The target was a FrmR family DNA-binding transcriptional regulator from Eubacteriales.

This was its sequence: MGGLYMNEVHKHNHENTKAVINRLSRAIGHLESVKKMVEDGRDCSEVLIQIAAVKSAVNNIGKIILQDHINNCVVNAVETGDKKVIEDLNKAIEQFIK

The minibinder started as: HKALKKVKKKIKKHKKALKKFLKNFEKELDDFIDMFKELKKNGSSSDAFRALRKKLKKLVKYAVKELLKFDKQKQKLAAEEAELEAAAAQ

Predicted starting complex, target first:
């Protein structure tokens, strides 16, 4: 049950959070369909095509989250001089993209 | 085998370029921190703060655009590496 209630930042950006959740729900449903394809013995190349599509969808979700985080957090961190937030952000960016 | 080595070299270059970009981005953000500190110290007008904030938002927008290009490059190189590794393992 933990993690369903978000901090103040997520409450402030409800519409972006809703969009991310909707995209996550679609990706979950797509992956469940791929699981069923494997259970049904569908051709390996068919399954791999669908896995690639799910992978792409999840990566795009990550891009949305990252863009939103950068846009919402960087300006405030710079205005307050919070170098720790900036350092943590750059580490997260590097891990996601490298 | 030779092609795989070439792709791995490109991946190393990509990681180095990304790290350099993020280091430069951090330096630019540090410059903005100093500029905001100066406005606060001088008791500058709300218009001065708004103008500086607008410039910062433009920098952030540019940085996001560049980072998406890095992500596209990473996806391309990862796919090429996986294809070559699969061919080599058959």
């Amino acid at each position: 049950m933990g993690g369903l209630y978000m901090n103040e930042v997520h409450k402030h950006n409800h519409e972006n959070t809703k969009a991310v959740i909707n995209r996550l729900s679609r990706a979950i449903g797509h992956l469940e369909s791929v699981k069923k394809m494997v259970e049904d013995g569908r051709d390996c190349s068919e399954v791999l095509i669908q896995i690639a599509a799910v992978k792409s969808a999840v990566n795009n979700i990550g891009k949305i989250i990252l863009q939103d985080h950068i846009n919402n957090c960087v300006v405030n961190a710079v205005e307050t001089g919070d170098k720790k937030v900036i350092e943590d952000l750059n580490k997260a960016i590097e891990q996601f993209i490298k | 085998h030779k092609a795989l080595k070439k792709v791995k070299k490109k991946i190393k270059k990509h990681k180095k370029a990304l790290k350099k970009f993020l280091k430069n981005f951090e330096k630019e953000l540090d410059d903005f921190i100093d500029m905001f500190k100066e406005l606060k110290k001088n008791g500058s007008s709300s218009d001065a703060f708004r103008a500086l904030r607008k410039k910062l938002k433009k920098l952030v927008k540019y940085a996001v655009k560049e980072l998406l290009k890095f992500d596209k490059q990473k996806q391309k190189l990862a796919a090429e590496e996986a294809e070559l590794e699969a061919a080599a393992a058959q």

All structures and binding outcomes here were predicted by computation, not measured.

The first step was F70W, in the binder's second helix, where F70 only grazed the target's I97. Predicted target engagement fell, so the starting design remained the baseline. W70 found no steady partner, and the binder's K15 and L18 lost the target's K98, though other contacts formed. Perhaps the larger ring shifted this end of the interface.

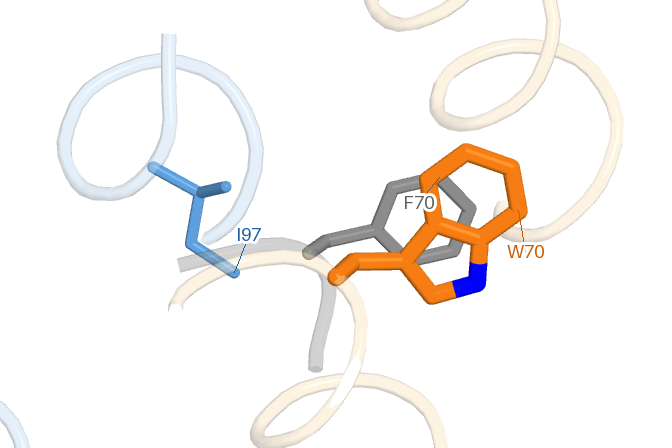
F70W is shown with the old side chain in gray, the new one in orange and the target's I97 in blue. Only one of the repeated predictions is pictured each time, with dashes for its possible hydrogen bonds; the description keeps to bonds found in a majority of the models.

Next came L56S, at a second-helix leucine that rested on the target's V75 and V78. With this change, the binder's predicted hold loosened sharply. No reliable bound arrangement emerged, probably because a small, polar serine could not cover those hydrophobic valines.

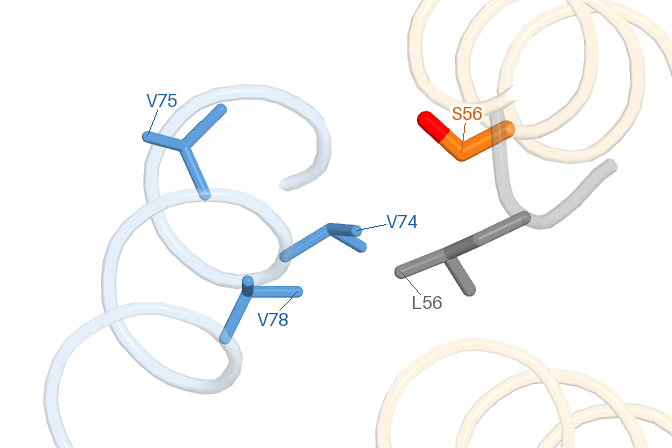
L56S is shown with the target's V74, V75 and V78.

Step three was L22Y/F70R. In the first helix, L22 lay against the target's I93 and E94, while F70 brushed its I97. This binder was expected to bind far worse, and it could not be placed with confidence. Tyrosine may have crowded a site suited to leucine, but arginine could have shared the blame.

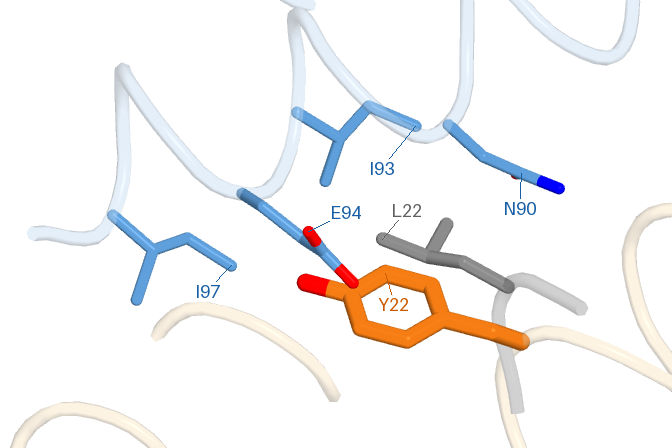
L22Y appears beside the target's N90, I93, E94 and I97.

Then came F25N/K57I/D71N. F25 and K57 lightly touched the target's N90 and V75, respectively. D71 hydrogen-bonded to the target's N59, packed against its K63 and I97, and formed a salt bridge with that lysine. Computed engagement dropped far below the baseline, leaving no dependable complex. Losing the negative charge was one plausible cause, and losing the aromatic ring another.

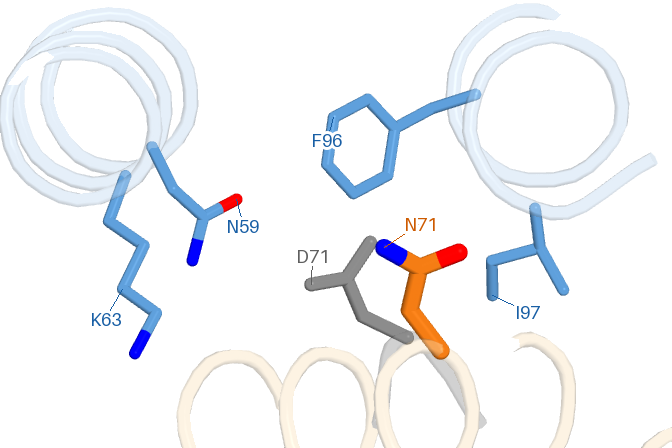
D71N is drawn with the target's N59, K63, F96 and I97.

Step five, V60N, replaced a second-helix valine that sat against the target's V74. The modelled hold tightened, and this design became the baseline. N60 kept that contact, packed against the target's I70 and hydrogen-bonded to its backbone, although the binder's L68 lost the target's Q67. The amide apparently added a polar anchor without sacrificing local packing.

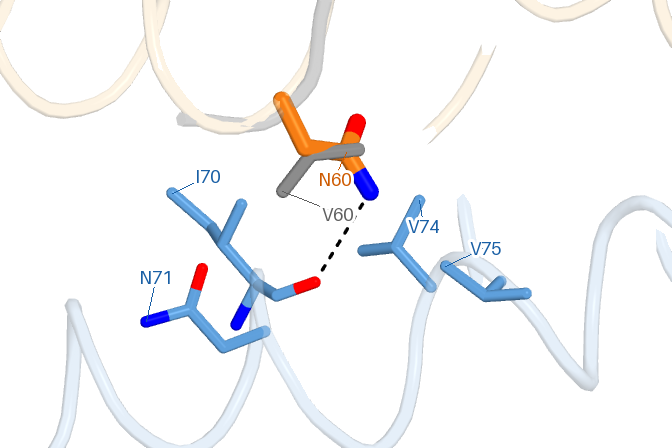
V60N is shown with the target's I70, N71, V74 and V75.

E26D/I33A altered the first helix, where E26 sat near the target's like-charged E87, and I33 covered its V78, G81 and K83. With these changes, the binder was predicted to bind worse. D26 hydrogen-bonded to the target's N90, but A33 scarcely reached its V78. The lost hydrophobic coverage probably outweighed any polar benefit.

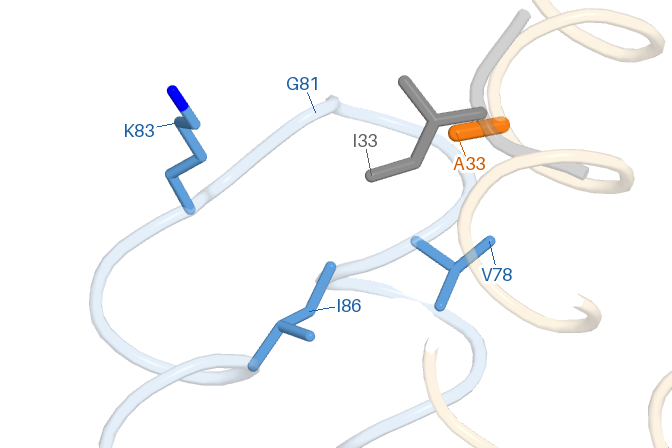
I33A appears with the target's V78, G81, K83 and I86.

Step seven was L18F, at a first-helix leucine touching the target's E94, I97 and K98. Predicted engagement was greatly reduced. F18 traded the target's K98 for its I93, while the binder's K74 gained a hydrogen bond to the K98 backbone. The rigid ring may have fitted poorly, though these contacts hardly explained so large a drop.

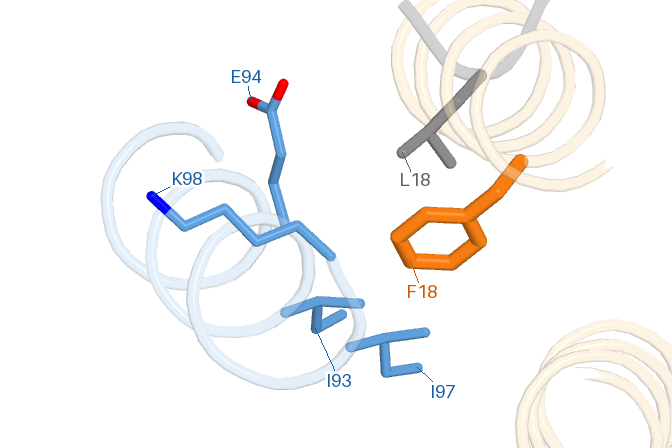
L18F is drawn beside the target's I93, E94, I97 and K98.

K13A removed a first-helix lysine with no lasting target contact. The computed hold loosened. Alanine made no contact either; elsewhere, the binder's R53 lost its packing against the target's E79, and the binder's K74 gained a hydrogen bond to the target's F96 backbone. Neither shift offered a clear explanation.

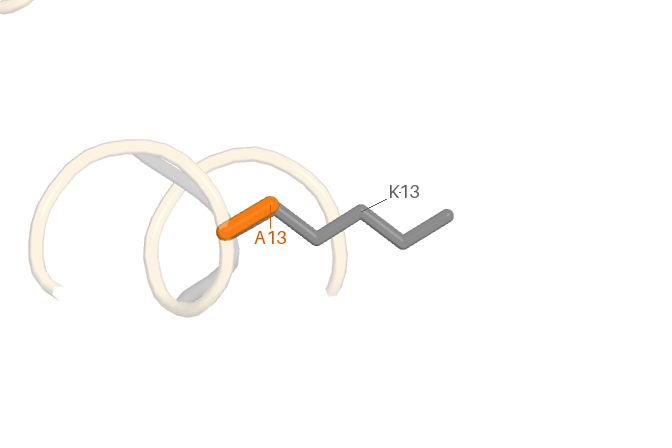
K13A is shown with no target residue near enough to draw.

Step nine combined F36G/K40Q/Q75I. F36 leaned on the target's V78 and E79, K40 hydrogen-bonded to that glutamate's backbone, and Q75 just reached the target's N59. The binder was expected to bind far worse, and no convincing complex formed. Glycine likely removed useful packing and weakened the first helix, though its effect was not isolated.

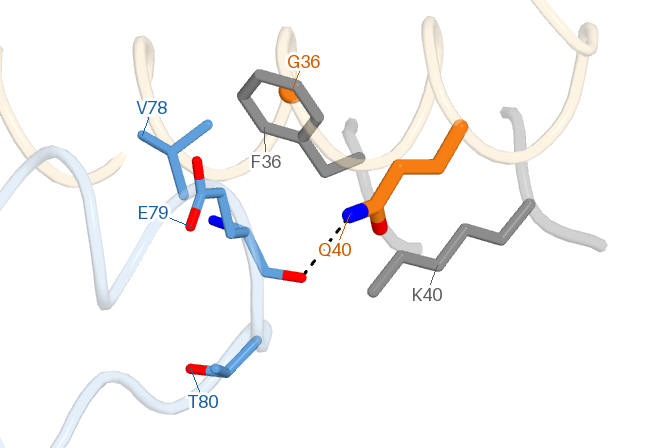
F36G/K40Q appears with the target's V78, E79 and T80.

In F32Y/R53F, the old F32 grazed the target's V78, while R53, on the second helix, packed against the target's V75 and E79 and salt-bridged to the latter. Modelled engagement fell steeply. Y32 remained marginal, and F53 kept only the packing against E79. The binder's L29 and L56 also lost the target's V78 and V75, respectively. Despite new contacts elsewhere, losing the charge pair and this packing plausibly hurt.

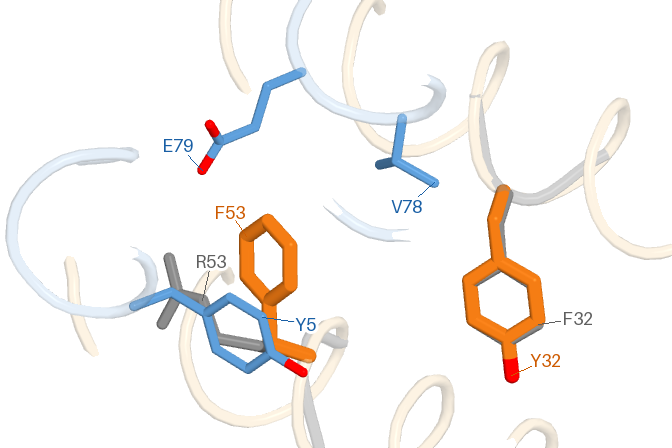
F32Y/R53F is shown with the target's Y5, V78 and E79, the old binder overlaid on the new pose.

Next was H14E/D71A. H14 skimmed the target's I97, and D71 engaged its N59, K63 and I97. The predicted hold became far looser, with no trustworthy placement. Alanine could supply neither aspartate's hydrogen bond nor its salt bridge, which again suggested that D71 mattered, although it was not changed alone.

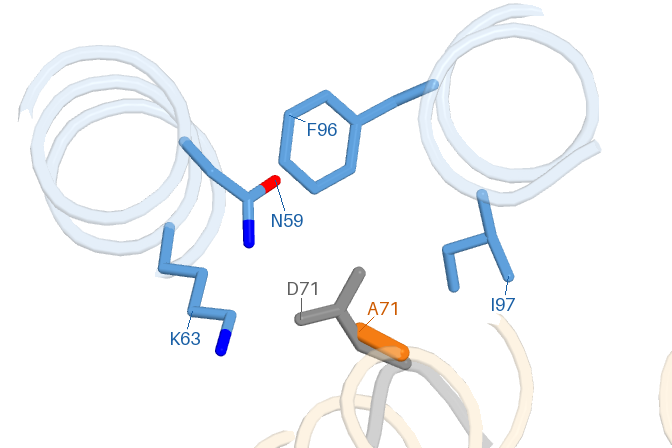
D71A is drawn with the target's N59, K63, F96 and I97.

Step twelve was E26G/I33L/F36Y, all in the first helix. E26 lay near the target's E87, I33 met its V78, G81 and K83, and F36 met its V78 and E79. Binding was predicted to be far worse, and the bound arrangement was uncertain. Glycine may have destabilized the helix, or the reshaped side chains may have fitted poorly around the target's V78.

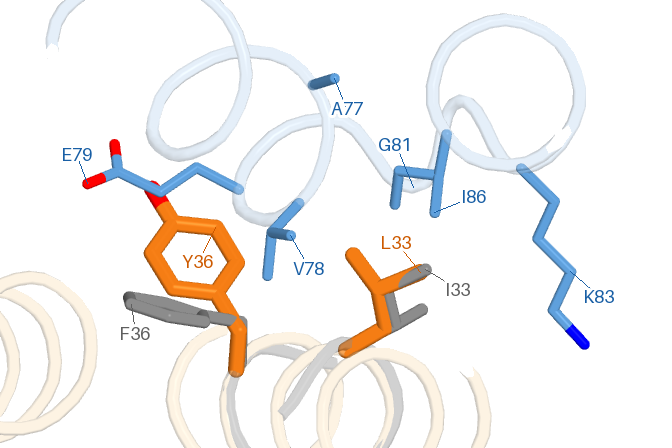
I33L/F36Y is overlaid on the earlier design's pose, beside target residues including V78, E79, G81 and K83.

The baseline still carried only V60N when E28Q/D31G/I33M was tried. E28 and D31 had no steady target partners, while I33 rested on the target's V78, G81 and K83. Computed engagement improved, and all three changes were carried forward. Q28 and G31 stayed out of contact, whereas M33 kept isoleucine's partners and added the target's I86. Methionine's flexible reach was a plausible reason, though the other changes could have contributed.

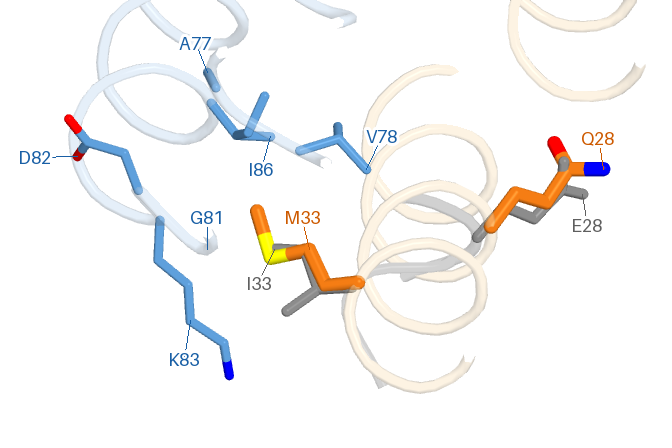
E28Q/I33M appears with the target's A77, V78, G81, D82, K83 and I86.

Step fourteen was L18F/K74R. L18 touched the target's E94, I97 and K98; K74, on the second helix, shared the latter two and hydrogen-bonded to the target's F96 backbone. The modelled hold loosened. R74 moved that bond to the target's I97 backbone, and F18 again exchanged the target's K98 for its I93. Phenylalanine was the likelier culprit, given its earlier result alone.

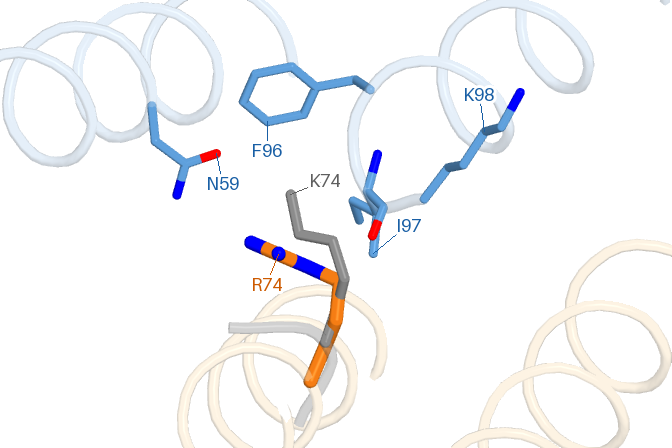
K74R is shown with the target's N59, F96, I97 and K98.

A78N changed a second-helix alanine with no stable target contact. The binder was expected to bind about equally well, so the baseline stood. Some packing shifted elsewhere, but N78 also stayed clear of the target, which probably explained the tolerance.

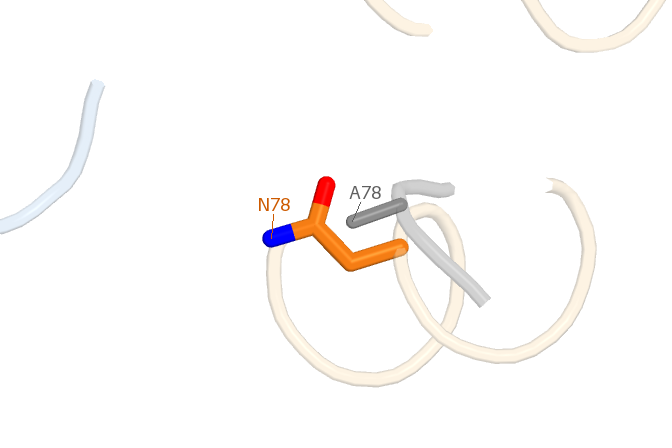
A78N appears with no target residue close enough to show.

Then came D30Y/L68F. On the first helix, D30 only brushed the target's K83; on the second, L68 lay against the target's K63. Predicted engagement rose, and this pair joined the baseline. Y30 packed against the target's K83 and I86 and hydrogen-bonded to its E87, while F68 spanned its K63 and Q67. Either ring may have helped by covering more surface, as may the removal of a negative charge near the target's E87.

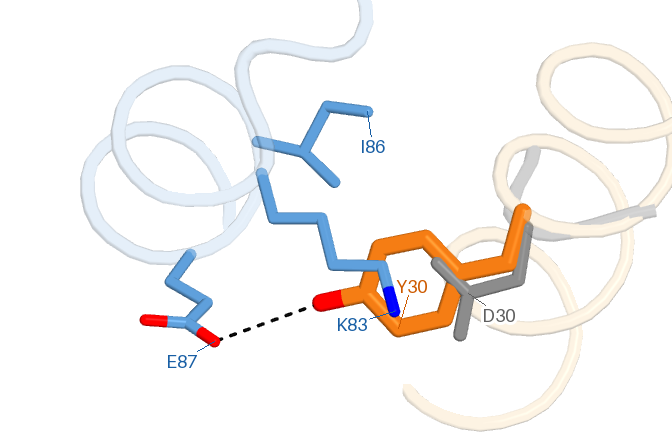
D30Y is drawn beside the target's K83, I86 and E87.

Step seventeen was F25W/V64I/E85L. F25 lightly touched the target's I70, L89 and N90, V64 sat against its Q67 and I70, and E85 had no steady partner. The computed hold was essentially unchanged, and the changes were not kept. W25 settled against the target's I70 and L89, I64 kept valine's partners, and L85 remained out of contact. Losses elsewhere, including the bond from the binder's Y30 to the target's E87, may have offset the added packing.

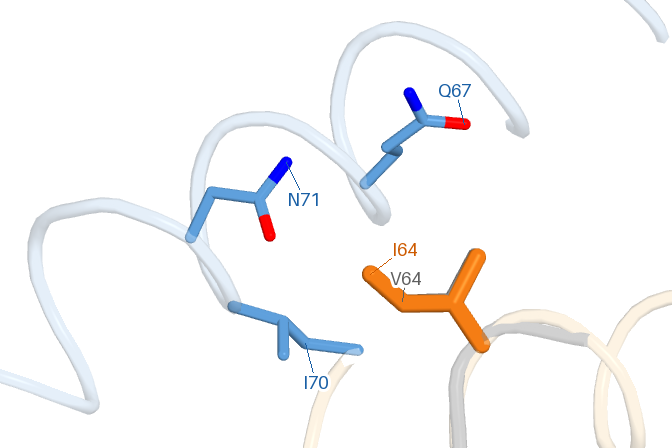
V64I is shown with the target's Q67, I70 and N71.

The best design overall carried E28Q/D30Y/D31G/I33M/V60N/L68F. It was predicted to bind far better than the start, with a confidently modelled interface.

Its sequence was: HKALKKVKKKIKKHKKALKKFLKNFEKQLYGFMDMFKELKKNGSSSDAFRALRKKLKKLNKYAVKELFKFDKQKQKLAAEEAELEAAAAQ

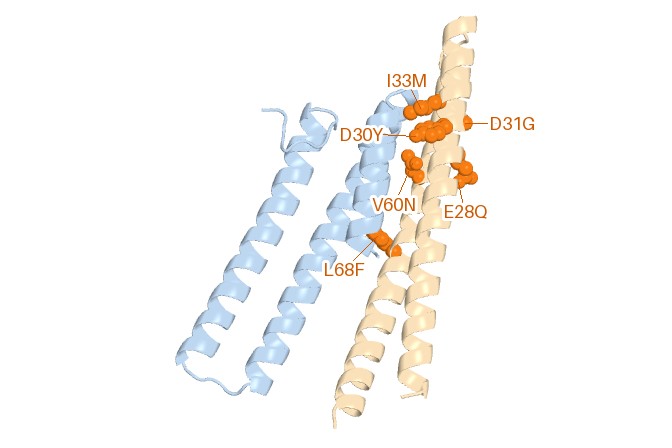
The whole final complex is shown with the target in pale blue, the binder in pale orange and the side chains that differ from the start as orange spheres.

So what did this target want? The predictions favored hydrophobic coverage of its V74, V75, V78 and I86, supplied by the binder's L29, M33, F36 and L56, and of its I93 and I97, supplied by the binder's L18, L22 and L67. The binder's V64 and F68 covered the stretch around the target's Q67. Longer or aromatic side chains appeared to suit binder positions 30, 33 and 68, although each arrived alongside other changes.

The predictions also favored well-placed polar groups: asparagine at binder position 60 for the target's I70 backbone, arginine at 53 for its E79, and aspartate at 71 for its N59. That aspartate's hydrogen bond persisted in the best design, while its salt bridge did not. Of these three positions, only 60 was tested alone.

They disfavored serine at binder position 56, phenylalanine at 18 and, for unclear reasons, alanine at 13. Combinations that stripped the side chain from 33 or 36, or the charge from 53 or 71, also fared poorly. The favored designs kept the hydrophobic patches covered and added packing and hydrogen bonds around them.